Interviewer: The binder, an antibody Fv, covers a surface of helices and adjoining loops on a DUF3263 domain-containing protein from Rhodococcus. Numbering runs sequentially along each chain.

The target sequence is: MINDSVIEDAQVIEFARRWLPYGGGTTGDLLVEFGMTPACYVARLRKILAGPAGQCLDPQLRADLDRFVAVRSARN

The starting binder is: VH: QVQLVQSGAEVKKPGASVKVSCKASGYTDTSYVIHWVRQAPGQGLEYMGWINFKRGITNYAQKFQGRVTMTRDTSISTVYMEVRRLRSDDTAVYYCATGGDSLDVWGQGTLVTVSS VL: DIVMTQSPSSLSASVGDRVTITCRASQNIDNYLHWYQHEPGKAPKLLIYAAKRLAGGVTSRFSGSGSGTDFTLTISTLQPEDFATYYCLQTDQLPFTFGGGTKVDIK

The predicted pose of the binder on its target:
Amino acid sequence: MINDSVIEDAQVIEFARRWLPYGGGTTGDLLVEFGMTPACYVARLRKILAGPAGQCLDPQLRADLDRFVAVRSARN
Amino acid sequence: QVQLVQSGAEVKKPGASVKVSCKASGYTDTSYVIHWVRQAPGQGLEYMGWINFKRGITNYAQKFQGRVTMTRDTSISTVYMEVRRLRSDDTAVYYCATGGDSLDVWGQGTLVTVSS
Amino acid sequence: DIVMTQSPSSLSASVGDRVTITCRASQNIDNYLHWYQHEPGKAPKLLIYAAKRLAGGVTSRFSGSGSGTDFTLTISTLQPEDFATYYCLQTDQLPFTFGGGTKVDIK
């Protein structure tokens, strides 16, 4: 189940910023907050980082998110 | 403190429907998700889908899409899982479950027997 | 769907034995792998979450290891109450999928 069309990039970025120091969020938290699975959340973050919202991030946060997504990425 | 209590055992004929309830207690708000899992005799655990209690949004595993409906009644903190057009291989114990990290709180299970 | 392959499907062991159960995912699921104990007539009980973390109230005889695709549940010193069926569950992608289970019987 995905609610991507009603969930703003800023909300996803803020969740990521808050929970990154603690491992990035649990399945339960992601389902409650966004209706997303961890795999969907990582995919959404990857899309955000490749787009305009990602280009405007604080450089430190951008680097942390790039690293998080790389570590959590499923093999293509 | 979170507890899930399910409705009692059911005996149904093929072609009928069954609706199992799962009442949640101990939550301080409505921000939780209820998952449904079943186990047929001699088989392993099988994931069926989930319902977001607050929003009413659902997701069903493809095997159950079209035959299973999950709903909730926010006034009594209860979710329902209905299986339609029952077959004998729907005989199983049905569990509801919830939790933050994974499925860490489970209901007691509801045996649904489908026999002619 | 992600296939979770558990092995062995069953084993016989004695009280005091060290027991190792494995679970392999058909694709990388990071650490979104959880272990459950299931006794007939009871609800499943969470033992280990996020591959390695001990659930509240669970004895430290249980431990989990692994990440990515290969995961292990270890019971360091088997006790009489540990004879049950054990399942892994992945929660990285829908539908969530369980392994086929490992039945631990008394020798």

Designer: All structures and binding effects here are computed, not measured.

Interviewer: The first design makes heavy-chain N52->I and N59->V. N52 grazes target L31 and V32, and N59 grazes target M1. Is predicted affinity intact?

Designer: No, it drops sharply. No reliable pose emerges, so the cause is unclear.

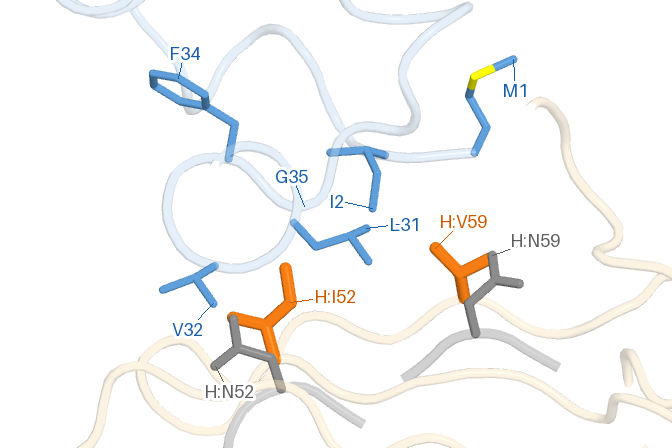
Heavy-chain N52->I and N59->V near target M1, L31 and V32, with old side chains gray, new ones orange and target residues blue. Each close-up shows one of several predicted models, with close polar atoms joined by dashes; some don't hold up in repeat predictions, and the text doesn't count them.

Interviewer: Next come heavy-chain S31->P and D101->F with light-chain D92->E. S31 brushes target V32, D101 rests on target T26, and D92 shares a backbone hydrogen bond with target A39. Characterise the outcome.

Designer: Predicted binding is badly impaired, with no dependable pose. Proline may strain its loop, but no replacement is isolated.

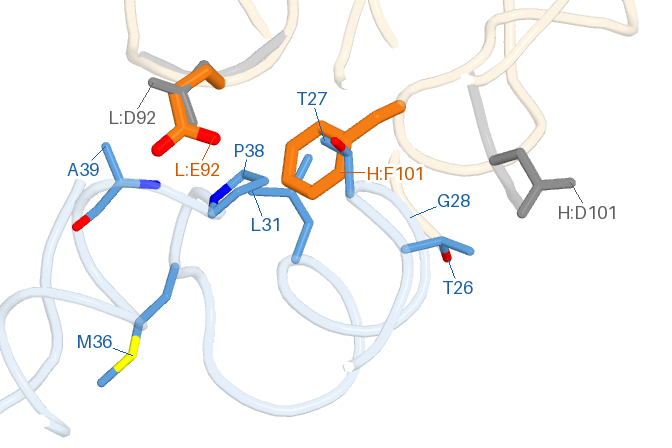
Heavy-chain D101->F and light-chain D92->E in the parent's pose, near target T26 and A39.

Interviewer: The backbone of heavy-chain G100 hydrogen-bonds to target T26 and G28, while light-chain F96 lies against target T27 and L31. How do G100->Y and F96->T alter the interaction?

Designer: The modelled interaction is greatly diminished, and the placement is uncertain. Such a close backbone approach may leave no room for tyrosine.

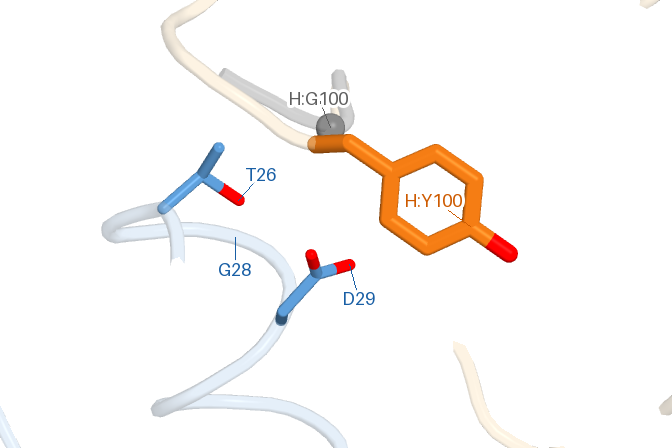
Heavy-chain G100->Y in the parent's pose, near target T26, G28 and D29.

Interviewer: Heavy-chain H35 skims target L31. Light-chain Y32 hydrogen-bonds to the backbone of target G25 and leans on P38. Does affinity survive H35->I and Y32->L?

Designer: No, predicted affinity falls steeply, without a credible pose. Leucine lacks tyrosine's ring and hydroxyl, which may contribute.

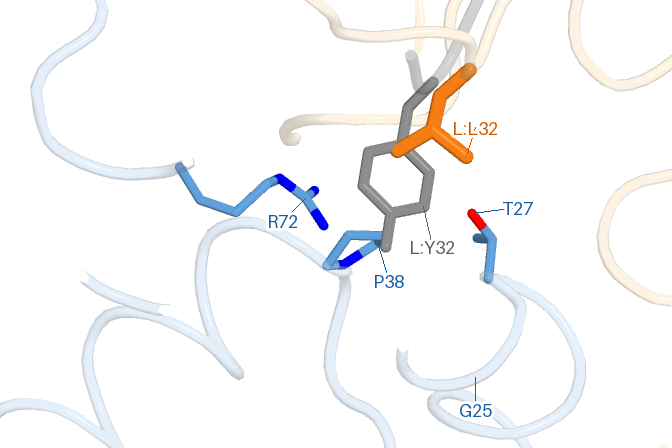
Light-chain Y32->L near target G25 and P38.

Interviewer: Consider heavy-chain I57->R with light-chain D92->F and Q93->D. I57 grazes target M1 and N3, while D92 and Q93 meet target A39. What is the outcome?

Designer: Predicted binding improves, and this becomes the parent sequence. F92 keeps the backbone bond and covers target P38 and A39, while D93 hydrogen-bonds to target T37. R57 only brushes the target, and heavy-chain R55 loses its bond to target E33's backbone. An aromatic ring over proline and alanine, beside a new polar contact, plausibly explains the gain.

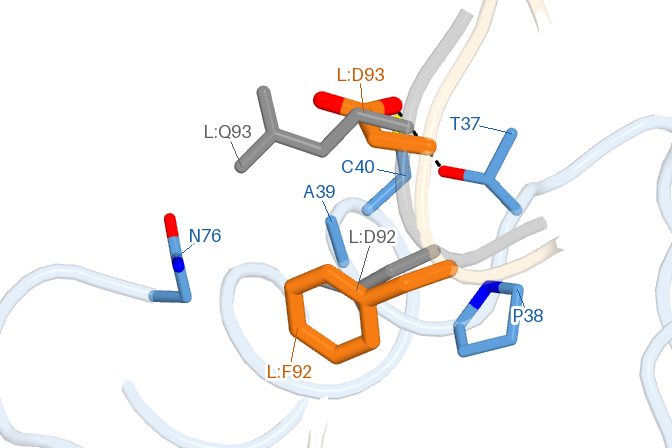
Light-chain D92->F and Q93->D near target T37, P38 and A39.

Interviewer: Heavy-chain R55 now just reaches target M1, and light-chain T91 hydrogen-bonds to and presses against target T27. State the effect of R55->K and T91->S.

Designer: The predicted interaction is diminished. K55 skims target V32 and E33, and S91 retains threonine's contacts, so the contacts leave the loss unexplained.

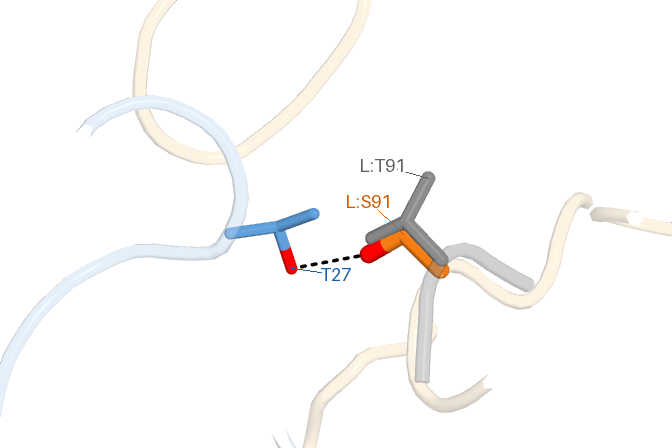
Light-chain T91->S beside target T27.

Interviewer: Light-chain Q27 has no steady contact, while Y32 meets target G25 and P38. Do Q27->Y and Y32->N preserve affinity?

Designer: No, computed affinity drops. Y27 brushes target R75 and N32 brushes target T26. The pose shifts, giving heavy-chain N52 new bonds but breaking others, including light-chain D30's salt bridge to target R72. Asparagine may be too short to replace the ring.

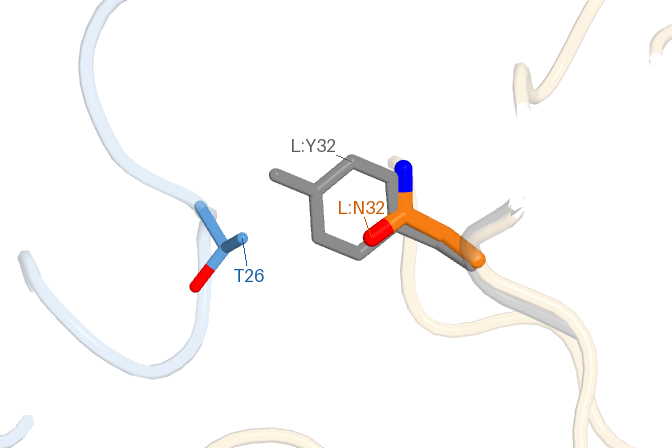
Light-chain Y32->N near target T26, with the old binder overlaid on the new pose.

Interviewer: Take heavy-chain N52->I and R57->V with light-chain F96->T. N52 grazes target L31 and V32, R57 skims target residues including D4 and G35, and F96 covers target T27 and L31. Characterise the result.

Designer: Predicted binding is impaired. V57 settles against target I2 and I52 touches lightly, but T96 loses steady contact. Removing the ring probably leaves a hydrophobic gap.

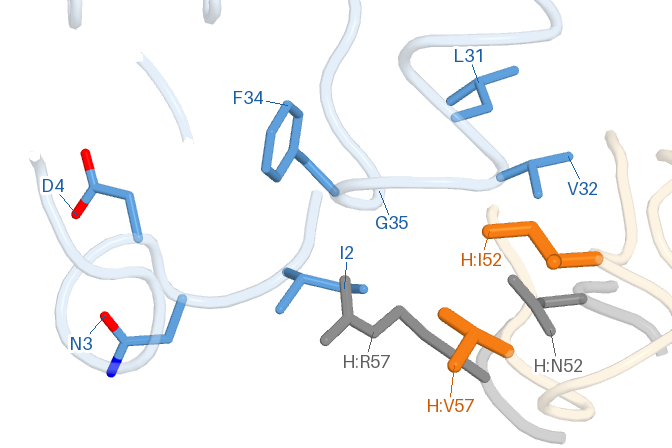
Heavy-chain R57->V and N52->I near target I2, L31 and G35.

Interviewer: Light-chain A55 has no steady contact, and L94 rests on target T37. How do A55->Q and L94->D alter the interaction?

Designer: The modelled interaction is enhanced, so both carry forward. Q55 stays clear and D94 still meets target T37, now joined by light-chain F96. Heavy-chain N52 gains hydrogen bonds to the backbone of target L31 and V32. The benefit may be indirect, through better seating.

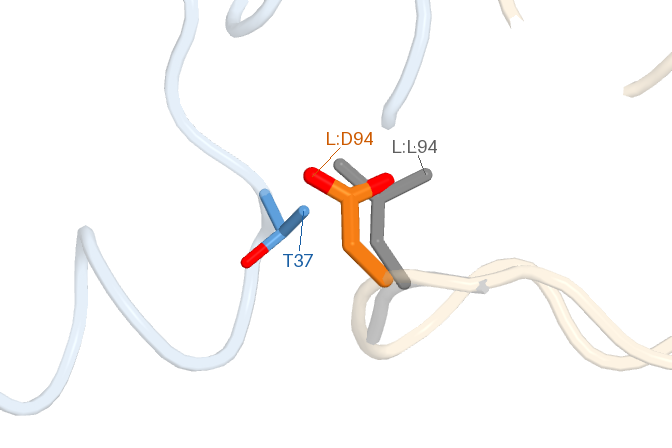
Light-chain L94->D beside target T37.

Interviewer: Light-chain Y32 meets target G25 and P38, and D93 bonds to target T37. Is affinity intact after Y32->V and D93->Y?

Designer: No, predicted affinity plunges. V32 contacts target T27 and P38, and Y93 bonds to target N76, but the bonds to G25 and T37 vanish. So does heavy-chain G100's bond to target G28. New contacts apparently cannot make up for that network.

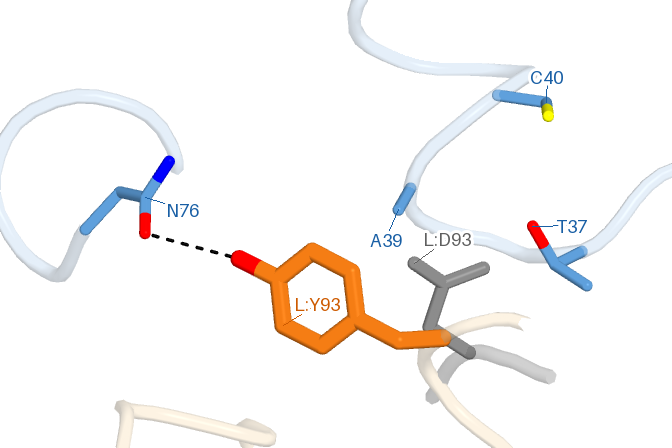
Light-chain D93->Y near target T37, A39 and N76.

Interviewer: Heavy-chain S102 has no steady contact, and light-chain T91 bonds to target T27 through backbone and side chain. Characterise S102->G with T91->E.

Designer: Predicted binding improves, giving a new parent sequence. E91 keeps the backbone bond and packing but loses the side-chain bond. G102 stays clear, while heavy-chain G100 regains a backbone bond to target T26. Glycine may help that loop settle, though neither replacement is isolated.

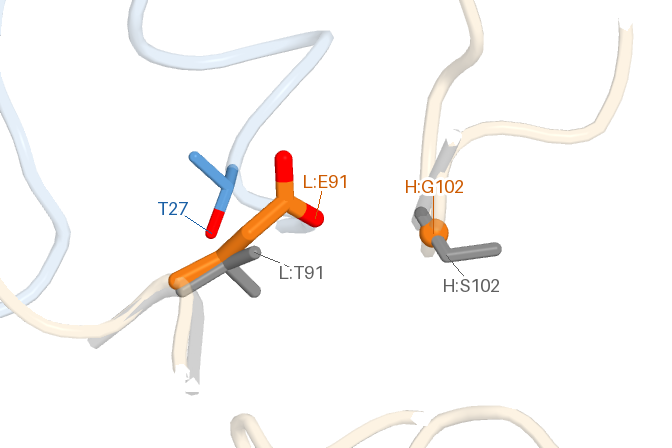
Light-chain T91->E and heavy-chain S102->G, with target T27.

Interviewer: Heavy-chain H35 and G99 lightly touch target L31 and G28, respectively. State the effect of H35->E and G99->T.

Designer: The computed interaction is diminished. T99 presses on target G28 and E35 loses contact. Heavy-chain G100's bond to target T26 goes, as does N52's to target V32. Added bulk may push the loops away.

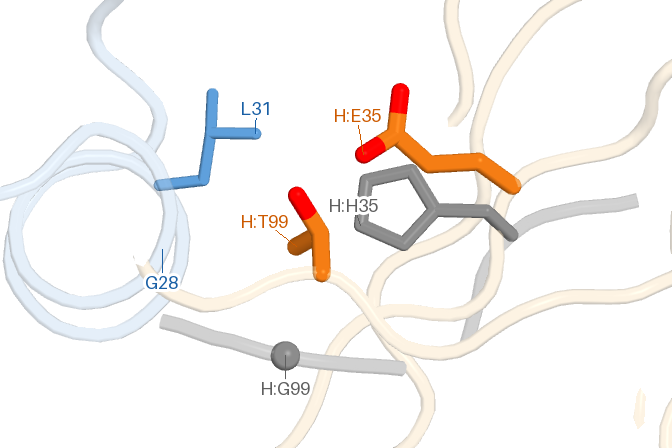
Heavy-chain G99->T and H35->E near target G28 and L31.

Interviewer: Heavy-chain W50 covers target L31 and G35, R57 also meets G35, and light-chain E91 holds target T27. Does affinity withstand W50->I, R57->H and E91->H?

Designer: No, predicted affinity drops heavily. H91 keeps target T27, but I50 reaches only L31 and H57 disengages. The pose shifts and heavy-chain N52's bonds break, perhaps because the smaller side chains stop supporting this edge.

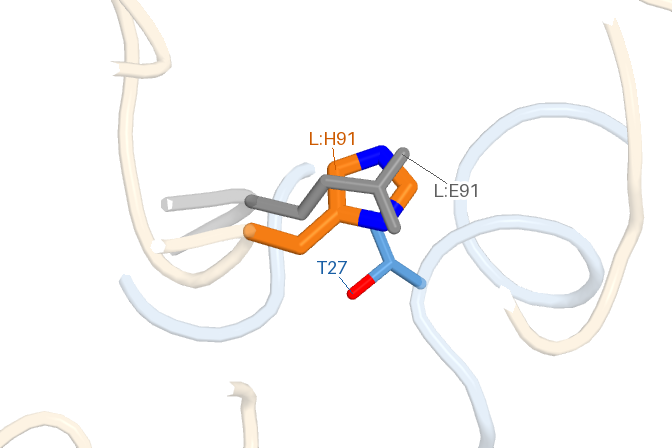
Light-chain E91->H beside target T27.

Interviewer: Now heavy-chain D101->Q with light-chain D30->Q and E91->H. They start against target T26, R72 and T27, respectively, with D30 in a salt bridge. What is the outcome?

Designer: Predicted binding is severely impaired. The pose moves, Q30 bonds to target F68's backbone, Q101 only grazes T26, and H91 keeps T27. Losing the charge pair may contribute, but histidine, shared with the previous design, is also suspect.

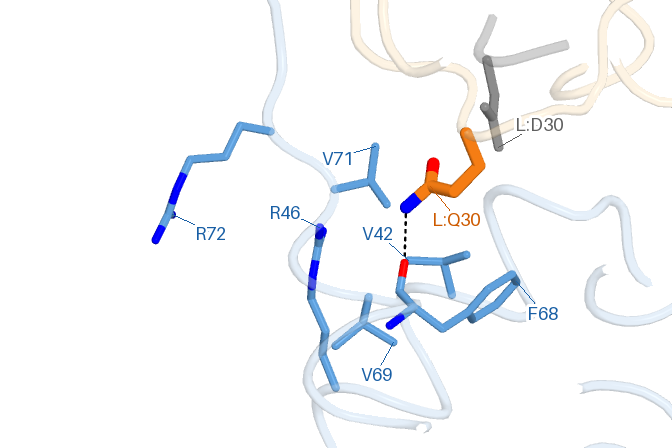
Light-chain D30->Q near target F68 and R72.

Interviewer: Light-chain E91 meets target T27, and F92 covers target P38 and A39. How do E91->Y and F92->W alter the interaction?

Designer: The predicted interaction is diminished, although both keep their contacts. Crowding is possible, but the contacts don't show a cause.

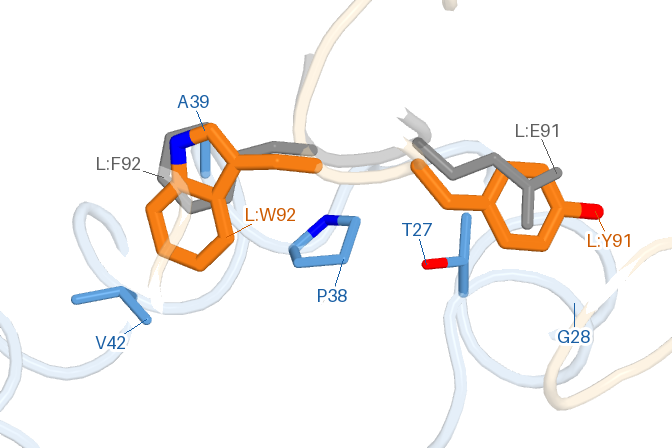
Light-chain F92->W and E91->Y near target T27, P38 and A39.

Interviewer: Which design is best overall?

Designer: The one carrying heavy-chain I57->R and S102->G with light-chain A55->Q, T91->E, D92->F, Q93->D and L94->D. Its predicted binding is far better than the start's, with a confidently modelled interface.

Its sequence is: VH: QVQLVQSGAEVKKPGASVKVSCKASGYTDTSYVIHWVRQAPGQGLEYMGWINFKRGRTNYAQKFQGRVTMTRDTSISTVYMEVRRLRSDDTAVYYCATGGDGLDVWGQGTLVTVSS VL: DIVMTQSPSSLSASVGDRVTITCRASQNIDNYLHWYQHEPGKAPKLLIYAAKRLQGGVTSRFSGSGSGTDFTLTISTLQPEDFATYYCLQEFDDPFTFGGGTKVDIK

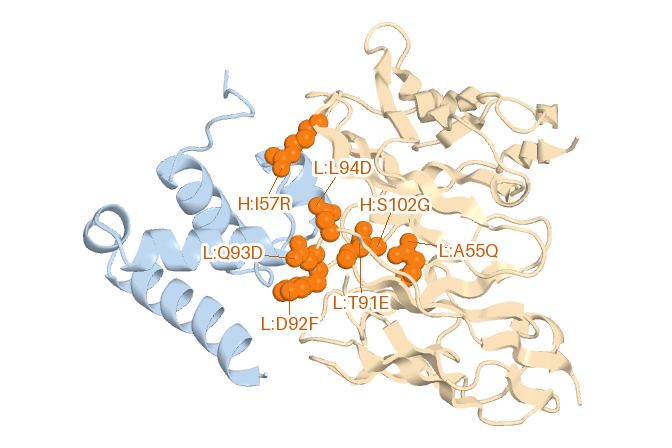
The final complex, with target pale blue, binder pale orange and changed side chains as orange spheres.

Interviewer: What does this target want from a binder?

Designer: The predictions favor a close backbone fit against target T26 to G28, with glycines at heavy-chain 99, 100 and 102 and glutamate at light-chain 91. They favor hydrophobic cover from heavy-chain V33 and W50 and light-chain F96 around target L31, and from light-chain Y32 and F92 over target P38.

Polar contacts complete the interface. Heavy-chain N52 bonds to the target backbone, light-chain D93 and D94 meet target T37, and salt bridges join light-chain D30 to target R72 and heavy-chain R55 to target D4.

Avoid shrinking those aromatics, enlarging those glycines, removing the charge pairs or putting rings at light-chain 91. Since the replacements come in groups, each individual preference remains an inference.